User: The target is a TF-B3 domain-containing protein from Cucurbitaceae.

Target sequence: MAVIQNIIGECSPPFVKQLMKTDVTESQGRLALHKEFVTRNLIPMFNRGENLKNGISVTVYDSEGREYDMIFKFWTSKLYVLTKSWNKFYKSNNLTRPGEFISVWMFRHVVNRKLCFAIMRGDAEQR

Starting antibody Fv, numbered sequentially along each chain: VH: QVQLVQSGAEVKKPGSSVKVSCKASGGSFSYRWMHWVRQAPGQGLEYLGYIVAVFGHANYNEKFKGRVTITADKSTSTAYMELSSLRSEDTAVYYCARGRSEFGDNGLYYWGQGTMVTVSS VL: DVVMTQSPLSLPVTLGQPASISCRSSQSVETIDGIDYLYWFQQRPGQSPRRLIYKASNLDSGVPDRFSGSGSGTDFTLKISRVEAEDVGVYYCMQDLKFPYTFGQGTKLEIK

Model: Every structure and binding effect discussed here is computed, not measured.

User: Heavy-chain H57 rests on target I8 and C11 and hydrogen-bonds to the G9 backbone. Does H57W likely improve, impair or maintain binding?

Model: It likely impairs binding. No reliable pose emerges, but the larger indole may not fit where histidine makes its bond.

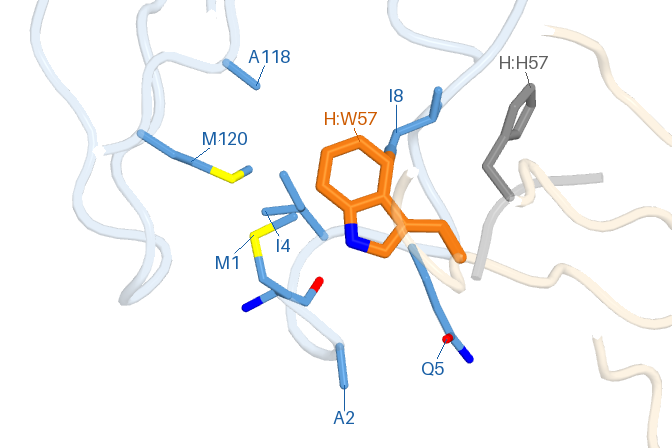
Heavy-chain H57W, old side chain gray and new orange, with target residues including I4, Q5 and I8 in blue. In every panel, a dashed line is a polar contact in that particular model; the text goes by what most predictions agree on, which may be fewer bonds.

User: Heavy-chain Y50 only grazes target C11. Is Y50N predicted to improve binding?

Model: No, predicted binding worsens, and the mutant's placement is uncertain. Tyrosine may support the antibody's own binding surface in a way asparagine cannot.

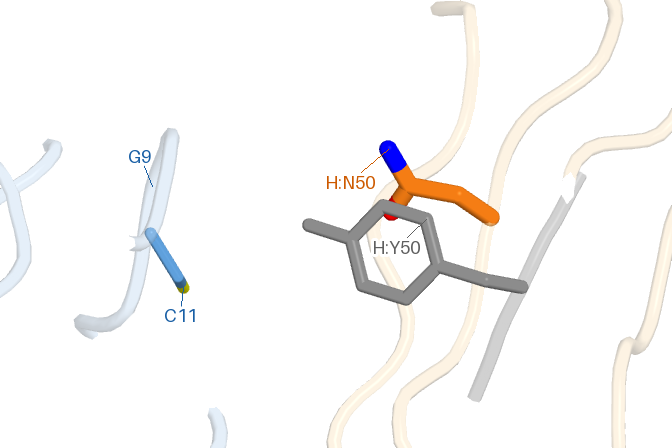
Heavy-chain Y50N with target G9 and C11.

User: Heavy-chain R98, at the base of CDR-H3, has no lasting target contact. Should R98Q bind more tightly than the starting design?

Model: Yes, it is predicted to bind far more tightly, and becomes the current lead. Glutamine makes no lasting contact either, so the contacts don't explain the gain. Removing the charge might change how the loop sits.

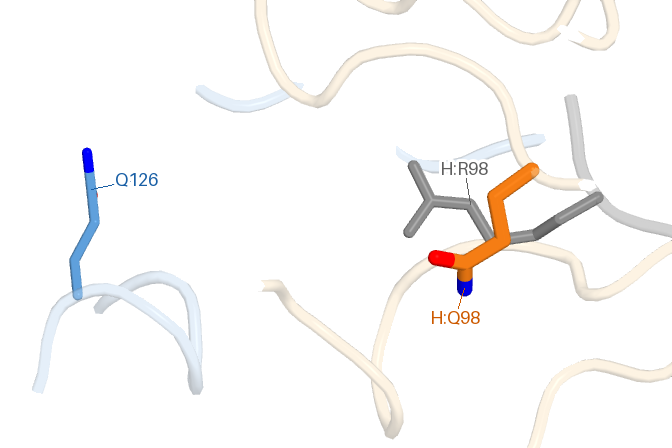
Heavy-chain R98Q with target Q126.

User: Heavy-chain Y31 lies against target S103, W105, M120, G122 and D123 and hydrogen-bonds to the R121 backbone. How does Y31F affect the bound state?

Model: The modelled complex is greatly destabilised, with no dependable pose. Phenylalanine lacks only the hydroxyl, suggesting that its backbone bond anchors the ring.

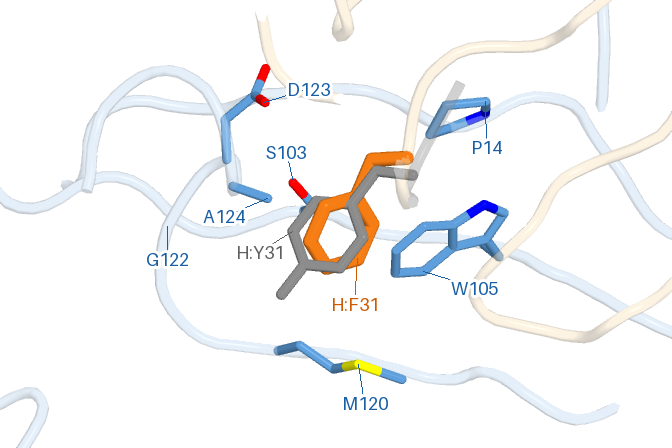
Heavy-chain Y31F laid onto the earlier design's pose, with target S103, W105, M120 and D123.

User: In the current lead, heavy-chain H57 touches target I8. Does H57N favour or disfavour binding?

Model: It strongly disfavours predicted binding and leaves the pose unresolved. Polarity alone apparently cannot replace histidine's ring.

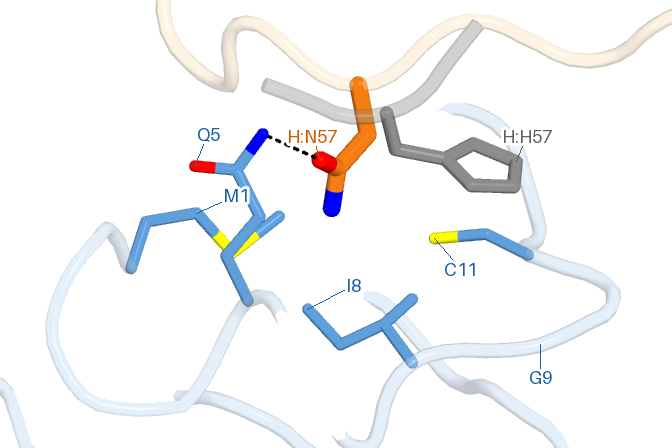
Heavy-chain H57N with target Q5, I8, G9 and C11.

User: Heavy-chain G104, in CDR-H3, has no consistent target partner. Is G104N affinity-enhancing, affinity-reducing or neutral?

Model: It is predicted to be strongly affinity-enhancing and joins R98Q in the current lead. Asparagine nestles against target F15 and V16 and hydrogen-bonds to the V16 backbone. This hold on a target strand probably outweighs heavy-chain Y31 losing contact with target G122.

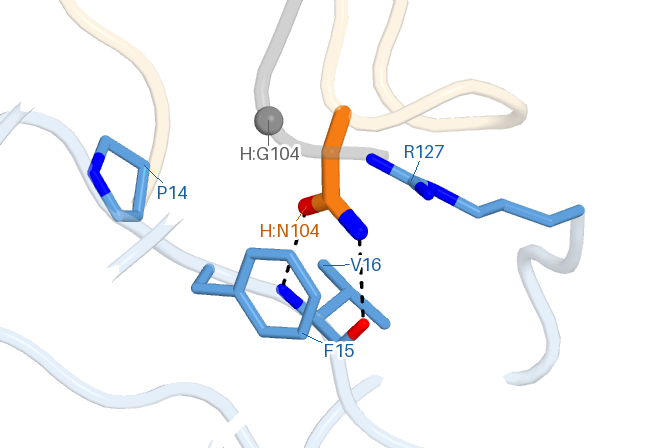
Heavy-chain G104N with target P14, F15 and V16.

User: With heavy-chain N104 holding target F15 and V16, would N104D improve, impair or maintain binding?

Model: It likely impairs binding severely. Aspartate loses that hold and the pose shifts. Light-chain D96 gains a salt bridge to target R40, but heavy-chain Y31 leaves target S103, M120 and R121. The strand may need asparagine's hydrogen-bond donor, which aspartate lacks.

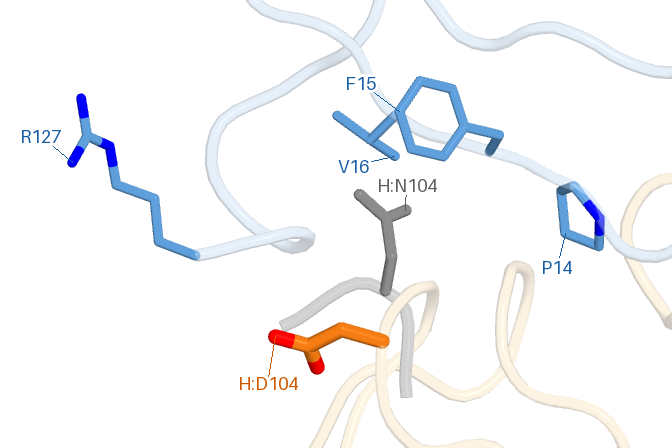
Heavy-chain N104D with target P14, F15 and V16.

User: Heavy-chain F55, in CDR-H2, sits among target I4, I8, W105, A118 and M120. Does F55W improve binding?

Model: No, computed binding is much worse. Tryptophan reaches target M1 and P14 and hydrogen-bonds to S103, but gives up I4 and I8. The antibody shifts, and heavy-chain Y31 loses target W105, M120 and R121. This hydrophobic patch seems too tight for the bigger ring.

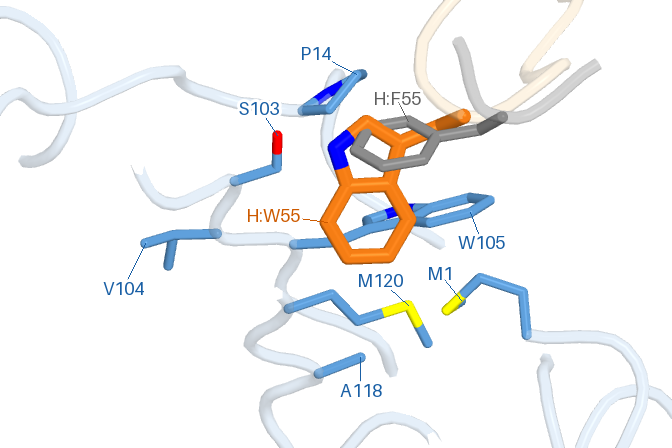
Heavy-chain F55W, the old binder laid onto the new pose, with target M1, P14, S103, W105 and M120.

User: Heavy-chain S101 just brushes target E125. Does the S101V mutant bind more tightly than the current lead?

Model: No, it is expected to bind less tightly, although valine meets target P14 and heavy-chain Y31 regains target G122. A small hydroxyl side chain may better suit the nearby glutamate.

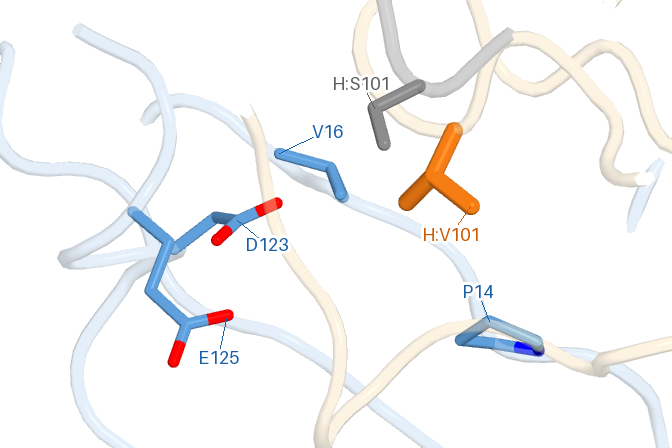
Heavy-chain S101V with target P14, V16 and E125.

User: Heavy-chain N104 contacts target F15 and bonds to the V16 backbone. What does N104W do to the bound state?

Model: It sharply destabilises the predicted complex. In a shifted pose, tryptophan touches target F15, H34 and E36 but loses V16. Target R40 gains a salt bridge to light-chain D96 and loses its bond to the light-chain L97 backbone. Bulk seems a poor substitute for a well-placed amide.

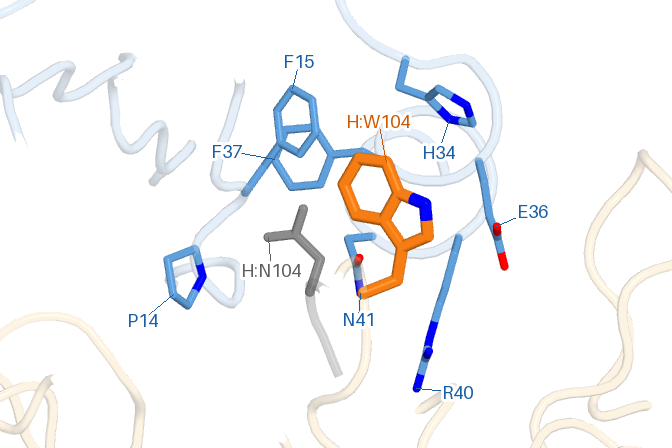
Heavy-chain N104W with target F15, H34, E36 and R40.

User: Light-chain D96, in CDR-L3, hydrogen-bonds through its backbone to target R40. Does D96W favour binding?

Model: It heavily disfavours modelled binding. Tryptophan keeps the bond and leans on R40, but the pose moves: heavy-chain Y31 trades target W105 and M120 for V16 and D123, and heavy-chain W33 loses target S12. The added bulk probably displaces the heavy chain.

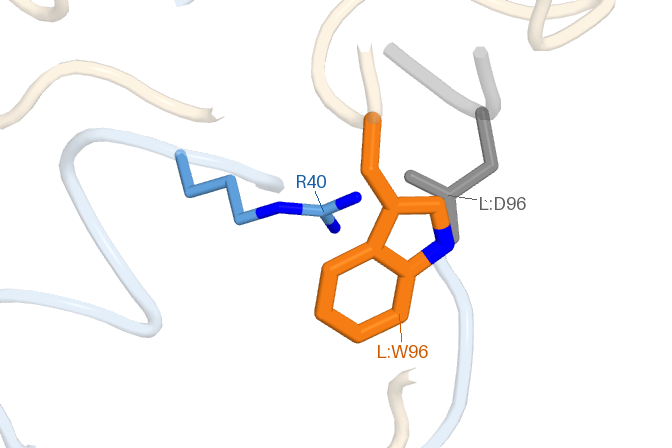
Light-chain D96W with target R40.

User: Light-chain D33, in CDR-L1, forms a salt bridge with target K35 and touches and hydrogen-bonds to T39. How would you categorise D33V?

Model: As strongly affinity-reducing in the predictions, with no trustworthy pose. Valine offers neither charge nor a side-chain hydrogen bond, which probably matters against this polar helix.

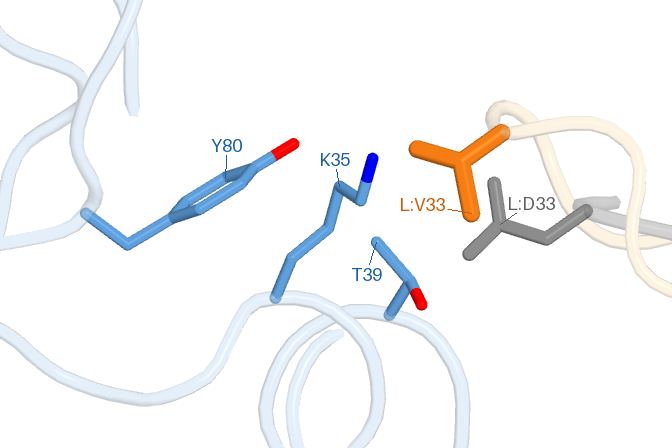
Light-chain D33V with target K35, T39 and Y80.

User: Heavy-chain Y50 scarcely reaches target C11. Does Y50F improve, impair or maintain binding?

Model: It likely impairs binding greatly, and no clear pose results. Both swaps here remove the phenolic hydroxyl, which may have a structural role, though the target contacts don't show one.

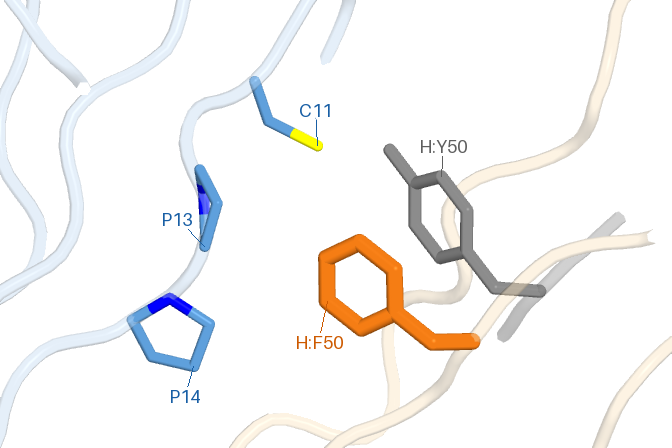
Heavy-chain Y50F with target C11, P13 and P14.

User: Heavy-chain H57 now touches target I8 and bonds to the G9 backbone. Does H57I improve binding?

Model: No, predicted binding is worse. Isoleucine contacts target I8 and C11 but lacks the bond, while heavy-chain F55 and N106 lose target I4 and P13, respectively. Together, the swaps here suggest that histidine's shape and hydrogen bonding both matter.

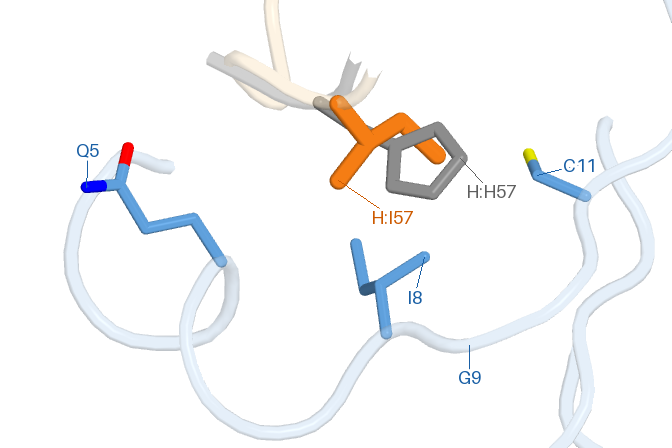
Heavy-chain H57I with target I8, G9 and C11.

User: Light-chain E30, in CDR-L1, makes no persistent target contact. Does E30K bind more tightly than the current lead?

Model: Yes, it is modelled to bind more tightly, and the swap is kept. Lysine has no persistent contact either. Light-chain T31 moves from target R40 to T39, heavy-chain H57 gains target C11, and light-chain D33 loses its salt bridge to target K35. The benefit is presumably indirect, and these changes don't clearly explain it.

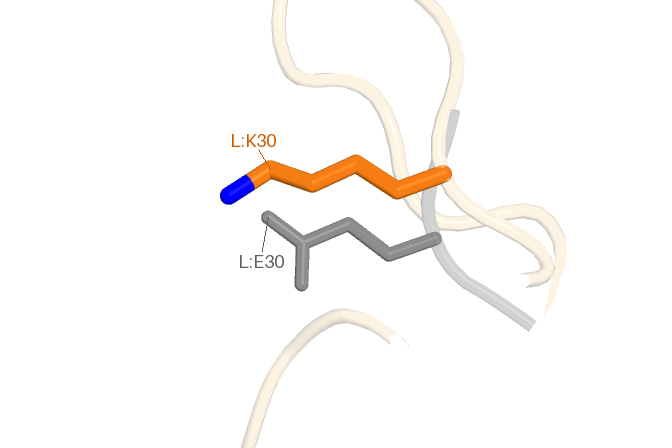
Light-chain E30K, with no target residue near enough to draw.

User: Heavy-chain S28 now skims target D123, A124 and E125. How does S28R affect the bound state?

Model: Its predicted stability is essentially unaltered, so the current lead keeps serine. Arginine only brushes target G122 and D123, and heavy-chain W33 picks up target C11. No salt bridge forms, perhaps because this position is too exposed.

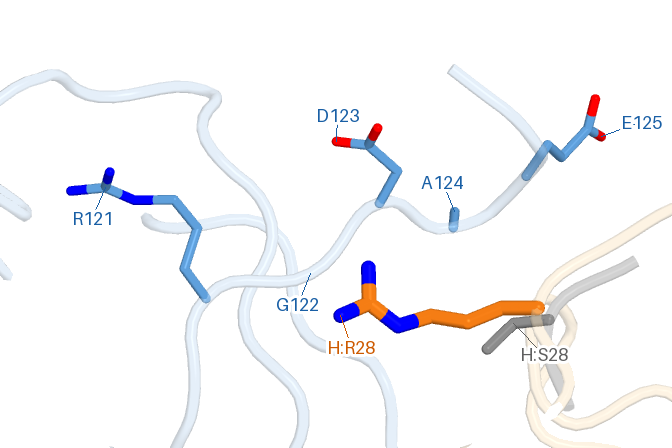
Heavy-chain S28R with target G122, D123, A124 and E125.

User: Which design ranks highest, and what does this target want from a binder?

Model: The best carries heavy-chain R98Q and G104N plus light-chain E30K. It is predicted to bind far better than the start, with a confidently modelled interface.

Its sequence: VH: QVQLVQSGAEVKKPGSSVKVSCKASGGSFSYRWMHWVRQAPGQGLEYLGYIVAVFGHANYNEKFKGRVTITADKSTSTAYMELSSLRSEDTAVYYCAQGRSEFNDNGLYYWGQGTMVTVSS VL: DVVMTQSPLSLPVTLGQPASISCRSSQSVKTIDGIDYLYWFQQRPGQSPRRLIYKASNLDSGVPDRFSGSGSGTDFTLKISRVEAEDVGVYYCMQDLKFPYTFGQGTKLEIK

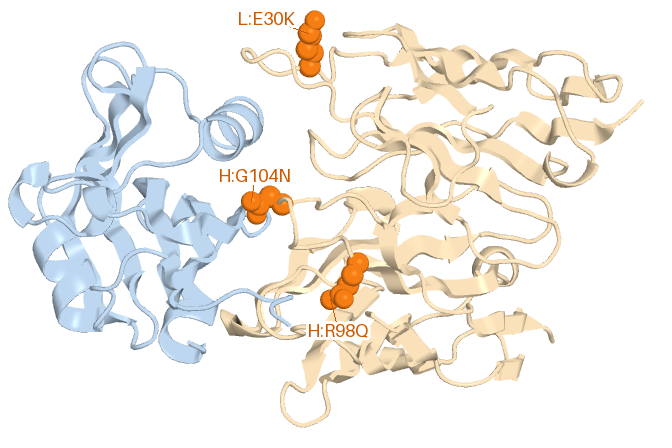
The final complex, target pale blue and binder pale orange, with side chains that differ from the start as orange spheres.

The predictions favour closely fitted aromatics at the core. Heavy-chain Y31 and F55, alongside V54, cover target W105 and M120, with the tyrosine also bonding to the target R121 backbone. They also favour heavy-chain side chains that hydrogen-bond to other stretches of target backbone: H57 to target G9, and the neutral amide of N104 to target V16. Heavy-chain W33 does likewise at target S12, though no swap tests it, and the small, polar heavy-chain S101 bonds to target E125.

The light chain meets the target helix with polar groups: D33 at target T39, Y37 and K55 at target E36, and the D96 and L97 backbones at target R40. Away from direct contact, the predictions prefer glutamine to arginine at heavy-chain 98 and lysine to glutamate at light-chain 30.

They disfavour tryptophan at heavy-chain 55, 57 or 104 or light-chain 96, aspartate at heavy-chain 104, valine at heavy-chain 101 or light-chain 33, and removing the hydroxyl of heavy-chain Y31 or Y50. In these models, new contacts seldom compensate for disturbing the existing anchors.